Engineer: A valine just short of the terminal glycine pair marks this site on our target, the molybdopterin synthase sulfur carrier subunit from Sphingomonadales.

The target reads: MQIIYFASVRETVGRDGDEYDLPDGIQSIDDCLTWLSAQSSAHAAAFANPEKLRFALDQQMAKSNASLKDARELAIFPPVTGG

The starting minibinder, 94 residues long, reads: SKELIKKAAEEYKERIKELDPYDSDRILYIFELGVAAIQSGDEKILKEALDLFKKRFKIANEKEKRRMRLFLLFLGSEEGPFGERFKELYEELQ

Co-folded model of the target and the binder:
Amino acid sequence: MQIIYFASVRETVGRDGDEYDLPDGIQSIDDCLTWLSAQSSAHAAAFANPEKLRFALDQQMAKSNASLKDARELAIFPPVTGG
Amino acid sequence: SKELIKKAAEEYKERIKELDPYDSDRILYIFELGVAAIQSGDEKILKEALDLFKKRFKIANEKEKRRMRLFLLFLGSEEGPFGERFKELYEELQ
Repeated sequence: MQIIYFASVRETVGRDGDEYDLPDGIQSIDDCLTWLSAQSSAHAAAFANPEKLRFALDQQMAKSNASLKDARELAIFPPVTGG
Repeated sequence: SKELIKKAAEEYKERIKELDPYDSDRILYIFELGVAAIQSGDEKILKEALDLFKKRFKIANEKEKRRMRLFLLFLGSEEGPFGERFKELYEELQ
């Protein structure tokens, strides 16, 4: 599965993206964020406020509870409004 | 503040001008200019960002086009007339 990081998420993670074979039991975007946060301090910092992040699965905007079943690409964006 | 956002927008435009037209980093700064347009509500910044998106898309390779569509999808998901302008461009560039 391809994961793509945008803007300040990309800067905090330190790279444009990753490709993973997700473990069994990773079913939702939320599960994926939790798993990635356990993999590195950079991901944990980038995902510190996951409720403020925006997501797209396979070129469609998605909510954090969306299923990753059959998904090939997850894009992660920061919030647009600062205040 | 909107003053800081407009100052950042001028810096993004300078970085875009400094980069080679085919450099993929242009796409990142064009995206940041689009974010600045939404944050500031400044119509001049919006028109500049939309124009730069269109121009860069015409010369983009397939990987770059996928990234630019994702940027437009994200910006177009913002509520309000500026988000609607990015959504219209997203639909145009399908």

Analyst: Structures and outcomes here are all computed, with no assay behind them. Binder helix 4 lies across the target's strands, at F6, R54, A75 and F77, while helix 2 meets that valine, V80.

Engineer: What's the verdict on the binder substitutions I38M, R66H and F74M?

Analyst: Neutral: predicted binding is about unchanged, so we keep the start. M38 still touches target V80, and H66 adds hydrogen bonds to target Q59 and E73. M74 trades target R54 and V80 for F6. Gains and losses may cancel.

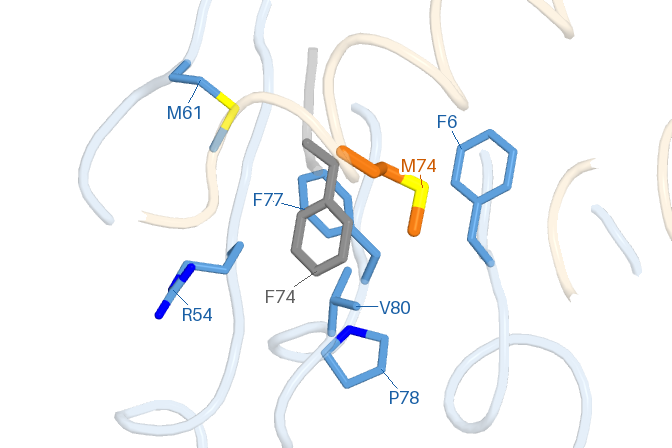
F74M near target F6, R54, F77 and V80, with the old side chain gray, the new orange and the target blue. Here and below, any dashes link polar atoms that lie close in one sampled model; only those that persist from model to model count as bonds in the text.

Engineer: Is binding worse or better with L28P and F53Y?

Analyst: Better, by prediction, and this becomes the working design. L28 only grazes target R10, and neither new residue makes a lasting contact, so the contacts leave the gain unexplained.

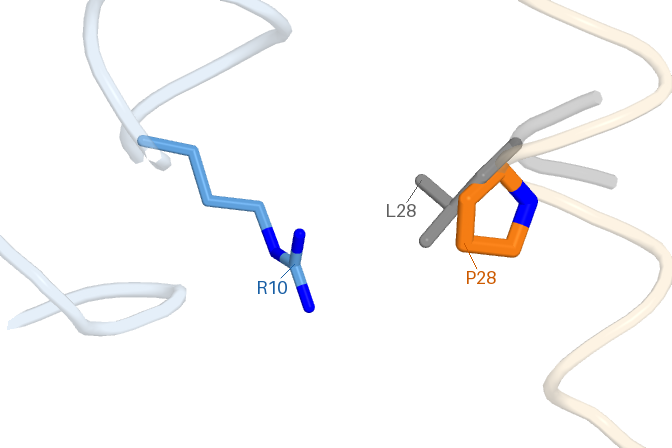
L28P beside target R10.

Engineer: Do Q39N, L70T and F74L improve binding, or are they a liability?

Analyst: A large predicted liability, with no reliable docking. In the working design, Q39 hydrogen-bonds to target T81, L70 covers target F6, Q59 and A75, and F74 covers target R54, F77 and V80. Smaller side chains may fall short.

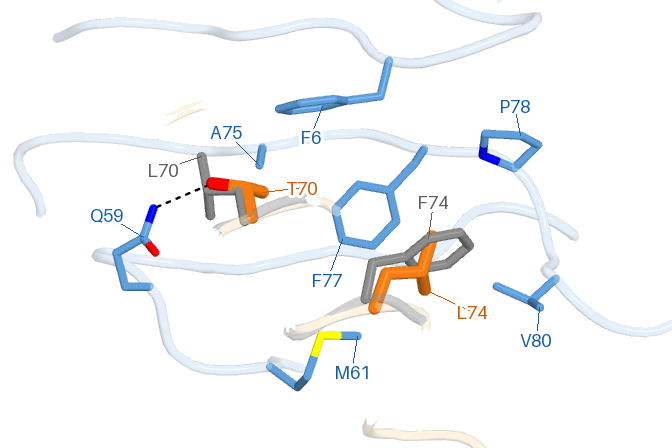
L70T and F74L near target F6, A75, F77 and V80.

Engineer: What's the verdict on Q39M, R67Y and F74M?

Analyst: Very unfavourable in prediction, and the binder's placement becomes uncertain. Methionine lacks the amide Q39 offers target T81, and tyrosine replaces an arginine lying against target F6. F74M also appears in the neutral first round, so it may not be the cause.

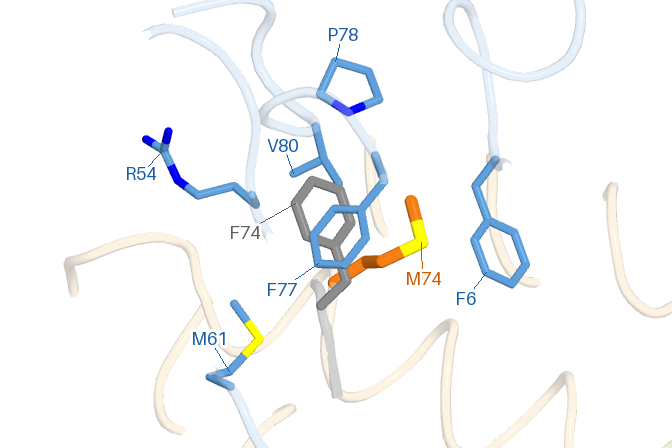
F74M near target F6, R54, F77 and V80.

Engineer: Worse or better with E32V and I38L?

Analyst: Worse, as modelled. V32 removes a like charge near target E11, and L38 still meets target V80, while binder Q39 leaves target G82. The contacts offer no clear cause.

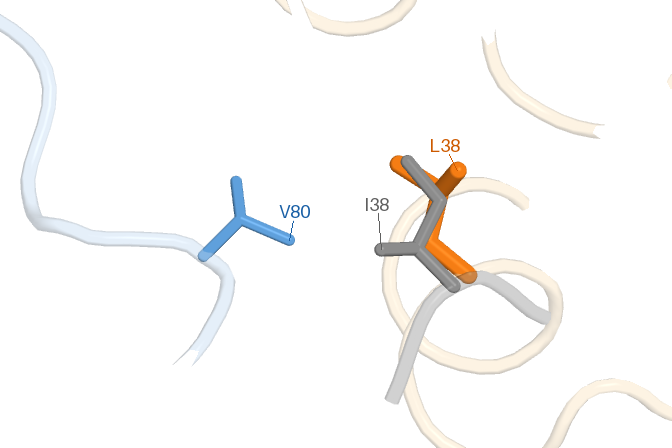
I38L beside target V80.

Engineer: Are F31Y, E32I and L73F an improvement or a liability?

Analyst: A severe computed liability, leaving no dependable complex. The original F31 touches target A7, and L73 rests on target Q59, Q60 and M61. Extra bulk could crowd either spot, though this round separates nothing.

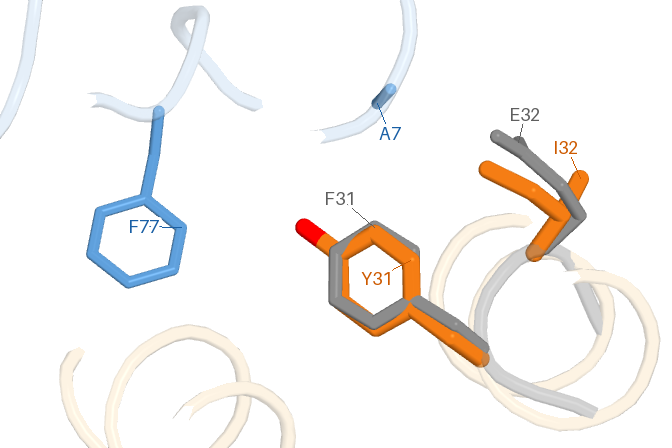
E32I and F31Y, laid onto the earlier design's pose, near target A7 and F77.

Engineer: Your verdict on R67K and F74H?

Analyst: Unfavourable, with far weaker binding expected and no trustworthy arrangement. R67 normally leans on target F6. Histidine is smaller and more polar than F74, and probably suits target F77 and V80 poorly.

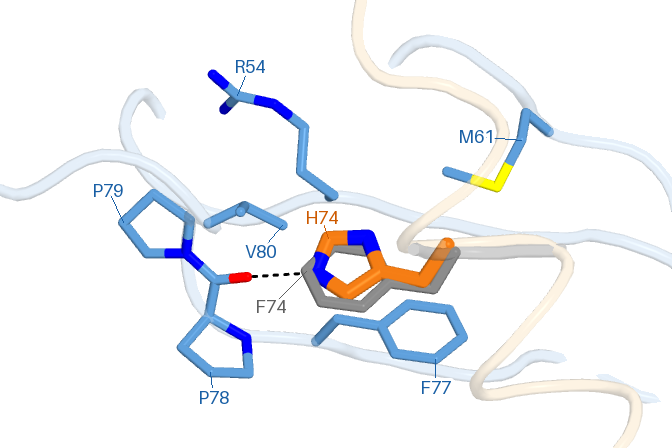
F74H near target R54, F77 and V80.

Engineer: Is binding worse or better with V35T and E78Q?

Analyst: Far better, the prediction says, and both join the working design. T35 reaches target V80, where V35 has no stable contact. Q78 stays on that valine but gives up the salt bridge to target R54, which therefore seems dispensable. Neither substitution can take sole credit.

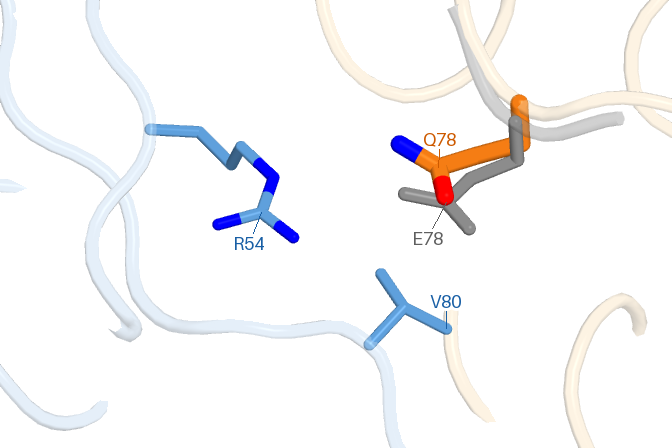
E78Q near target R54 and V80.

Engineer: Do R67V and L70Y help, or are they a liability?

Analyst: A major liability, as computed. V67 keeps contact with target F6. Y70 extends leucine's reach to target I4, A56 and F77 and hydrogen-bonds to target E73. Yet binder F31 loses target F6, and binder F71 loses target F77. The larger ring may gain its contacts by displacing neighbours.

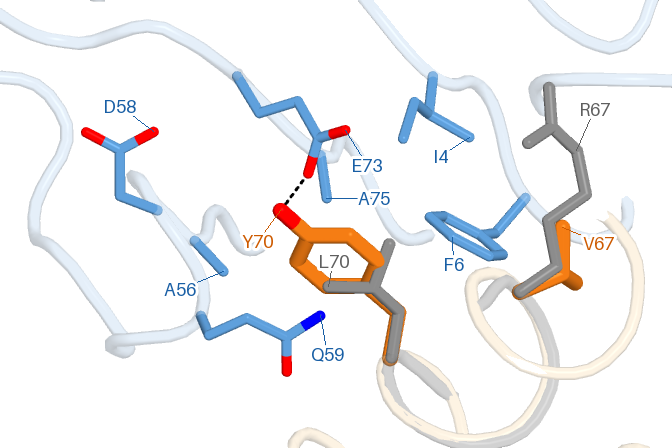
L70Y and R67V near target I4, F6, A56 and E73.

Engineer: What's the verdict on S77F and Q78Y?

Analyst: Strongly unfavourable for predicted binding, with no settled docking. Binder S77 touches target M61, and Q78 touches target V80. Two aromatic rings may be too much for the end of helix 4.

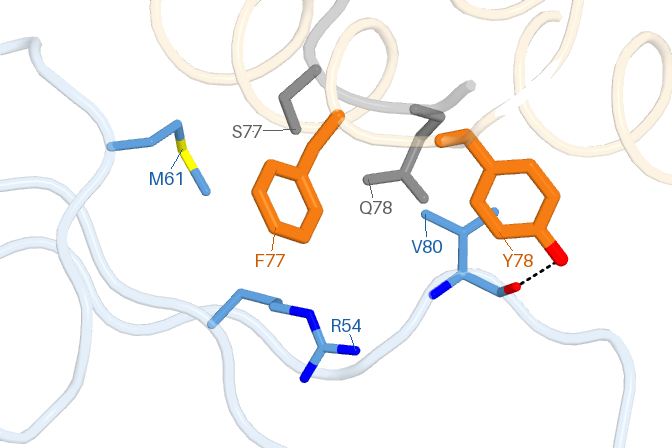
Q78Y and S77F near target R54, M61 and V80.

Engineer: Worse or better with A9V and L73A?

Analyst: Far worse in the model, which cannot place the binder reliably. A9 makes no lasting target contact, whereas L73 spans target Q59, Q60 and M61. Alanine is probably too short to cover that loop.

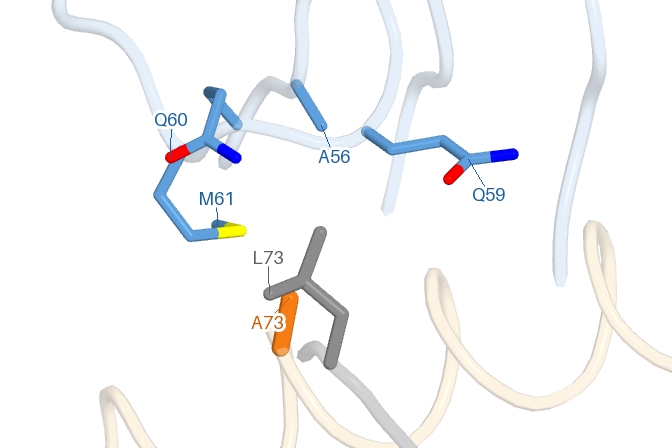
L73A near target Q59, Q60 and M61.

Engineer: Do K7E and L72I improve binding, or are they a liability?

Analyst: Neither; they're predicted neutral and aren't kept. Neither position holds the target before or after, although binder Q39 stops resting against target T81.

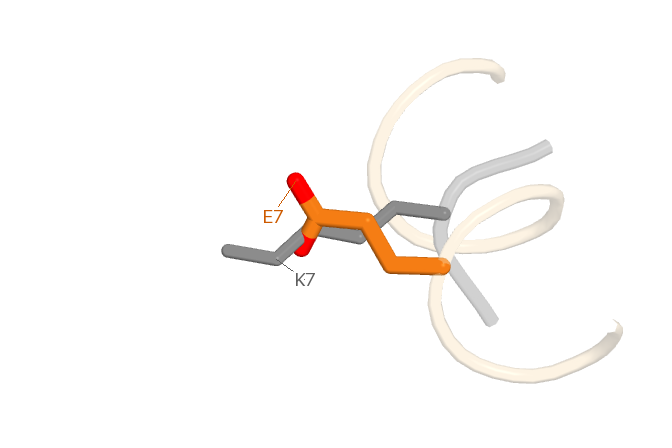
K7E, with no target residue close enough to draw.

Engineer: And the verdict on L70F and S77E?

Analyst: Unfavourable: expected binding is much weaker, and the geometry is unresolved. Glutamate puts a charge where serine meets target M61. Phenylalanine, like tyrosine earlier, may overfill leucine's place by target F6 and A75.

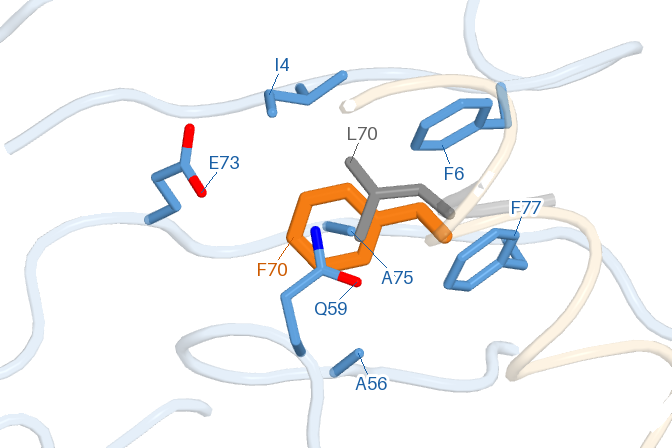
L70F near target F6, Q59 and A75.

Engineer: Is binding worse or better with I38V and S77W?

Analyst: Worse, by prediction. V38 retains target V80 and W77 retains target M61, so the contacts don't account for the drop.

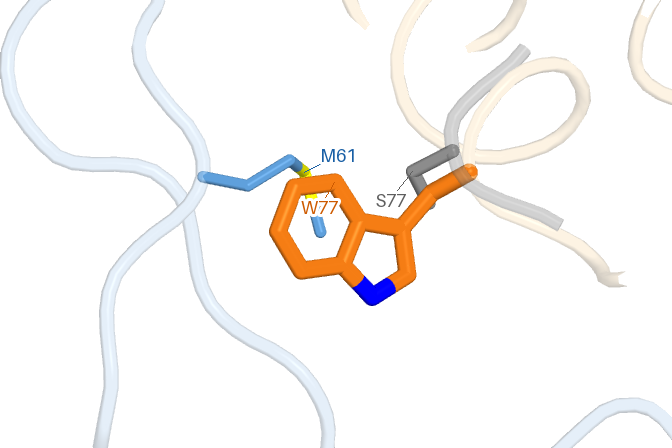
S77W beside target M61.

Engineer: Are E14K, F31N and K87G an improvement or a liability?

Analyst: They improve modelled binding, and all enter the working design. Binder positions 14 and 87 have no steady target partner, and N31 merely brushes target F6, which F31 presses against. Binder R67 gains target I4, while Q39 loses target T81. The interface may settle differently, but the cause is unclear.

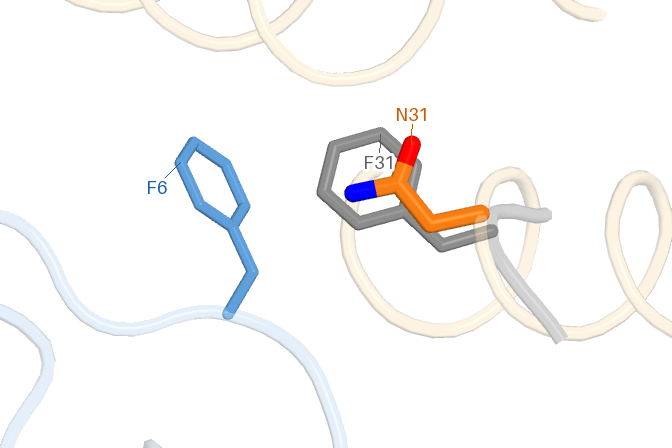
F31N beside target F6.

Engineer: What's the verdict on Q39R, R67P and Y90T?

Analyst: Unfavourable, with weaker predicted binding. R39 moves a backbone hydrogen bond from target V80 to T81, and T90 drops a marginal contact with target Q59. P67 loses arginine's packing against target I4 and F6, plus its salt bridge and hydrogen bond to target D16. Proline may also distort helix 4.

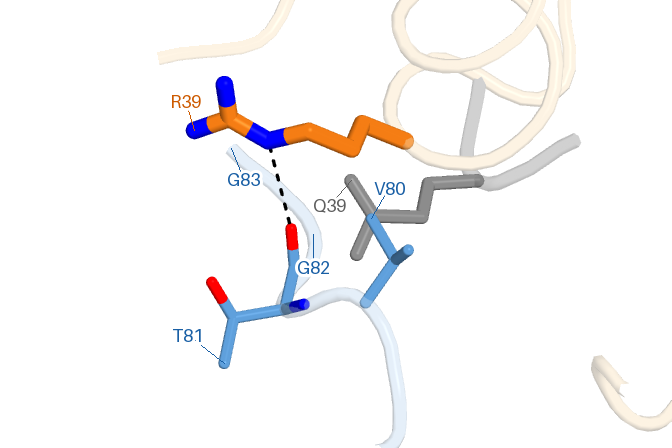
Q39R near target V80, T81 and G82.

Engineer: Worse or better with F71Y and F74I?

Analyst: Far worse, as computed. Y71 keeps target F6 but loses target F77. I74 exchanges target R54 and V80 for F6, and binder R67 slips off target F6. M74 makes the same exchange in a neutral round, so that alone is unlikely to explain the fall.

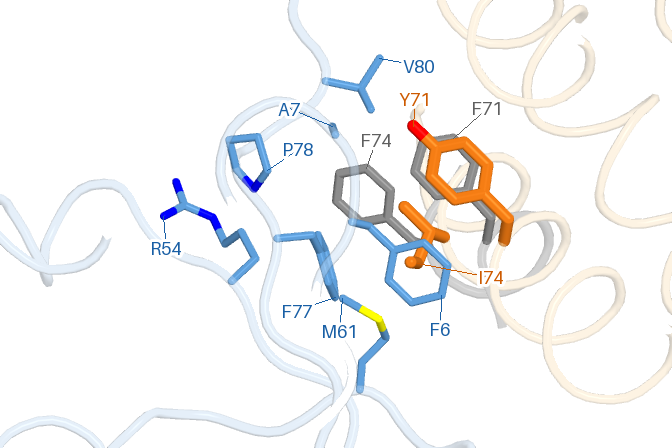
F74I and F71Y near target F6, R54, F77 and V80.

Engineer: Which design is best overall?

Analyst: The working design carrying E14K, L28P, F31N, V35T, F53Y, E78Q and K87G, which is predicted to bind far better than the start.

Its sequence is: SKELIKKAAEEYKKRIKELDPYDSDRIPYINELGTAAIQSGDEKILKEALDLYKKRFKIANEKEKRRMRLFLLFLGSQEGPFGERFGELYEELQ

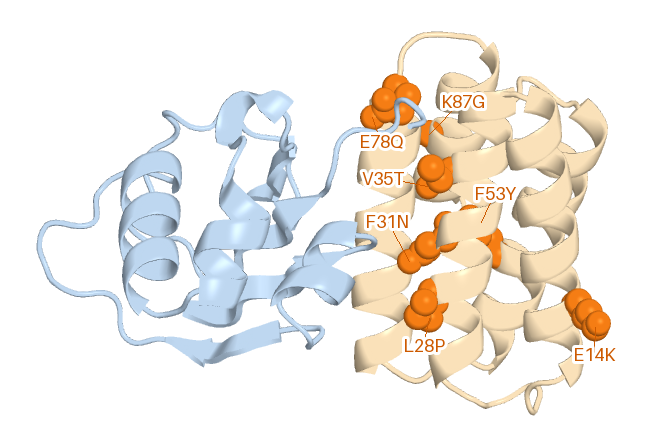
The final complex, target pale blue and binder pale orange, with side chains that differ from the start as orange spheres.

Engineer: So what does this target want from a binder?

Analyst: The predictions favour a closely fitted hydrophobic face on helix 4. That means leucine at 70 against target F6, Q59 and A75, leucine at 73 on the target's Q59 to M61 loop, and phenylalanines at 71 and 74 around target F77. At the edge, binder R66 and R67 pair with target E73 and D16. Target V80 is enclosed by binder I38, Q78 and Q39, the last hydrogen-bonding to its backbone, and a small serine at binder 77 meets target M61.

They disfavour designs with rings at binder 70, 73 or 77, shortened side chains at 70 or 73, or a replacement for R67. Losing F74 is neutral at best. Because substitutions come in groups, these preferences are inferences, but they suggest that fit matters more here than added contacts.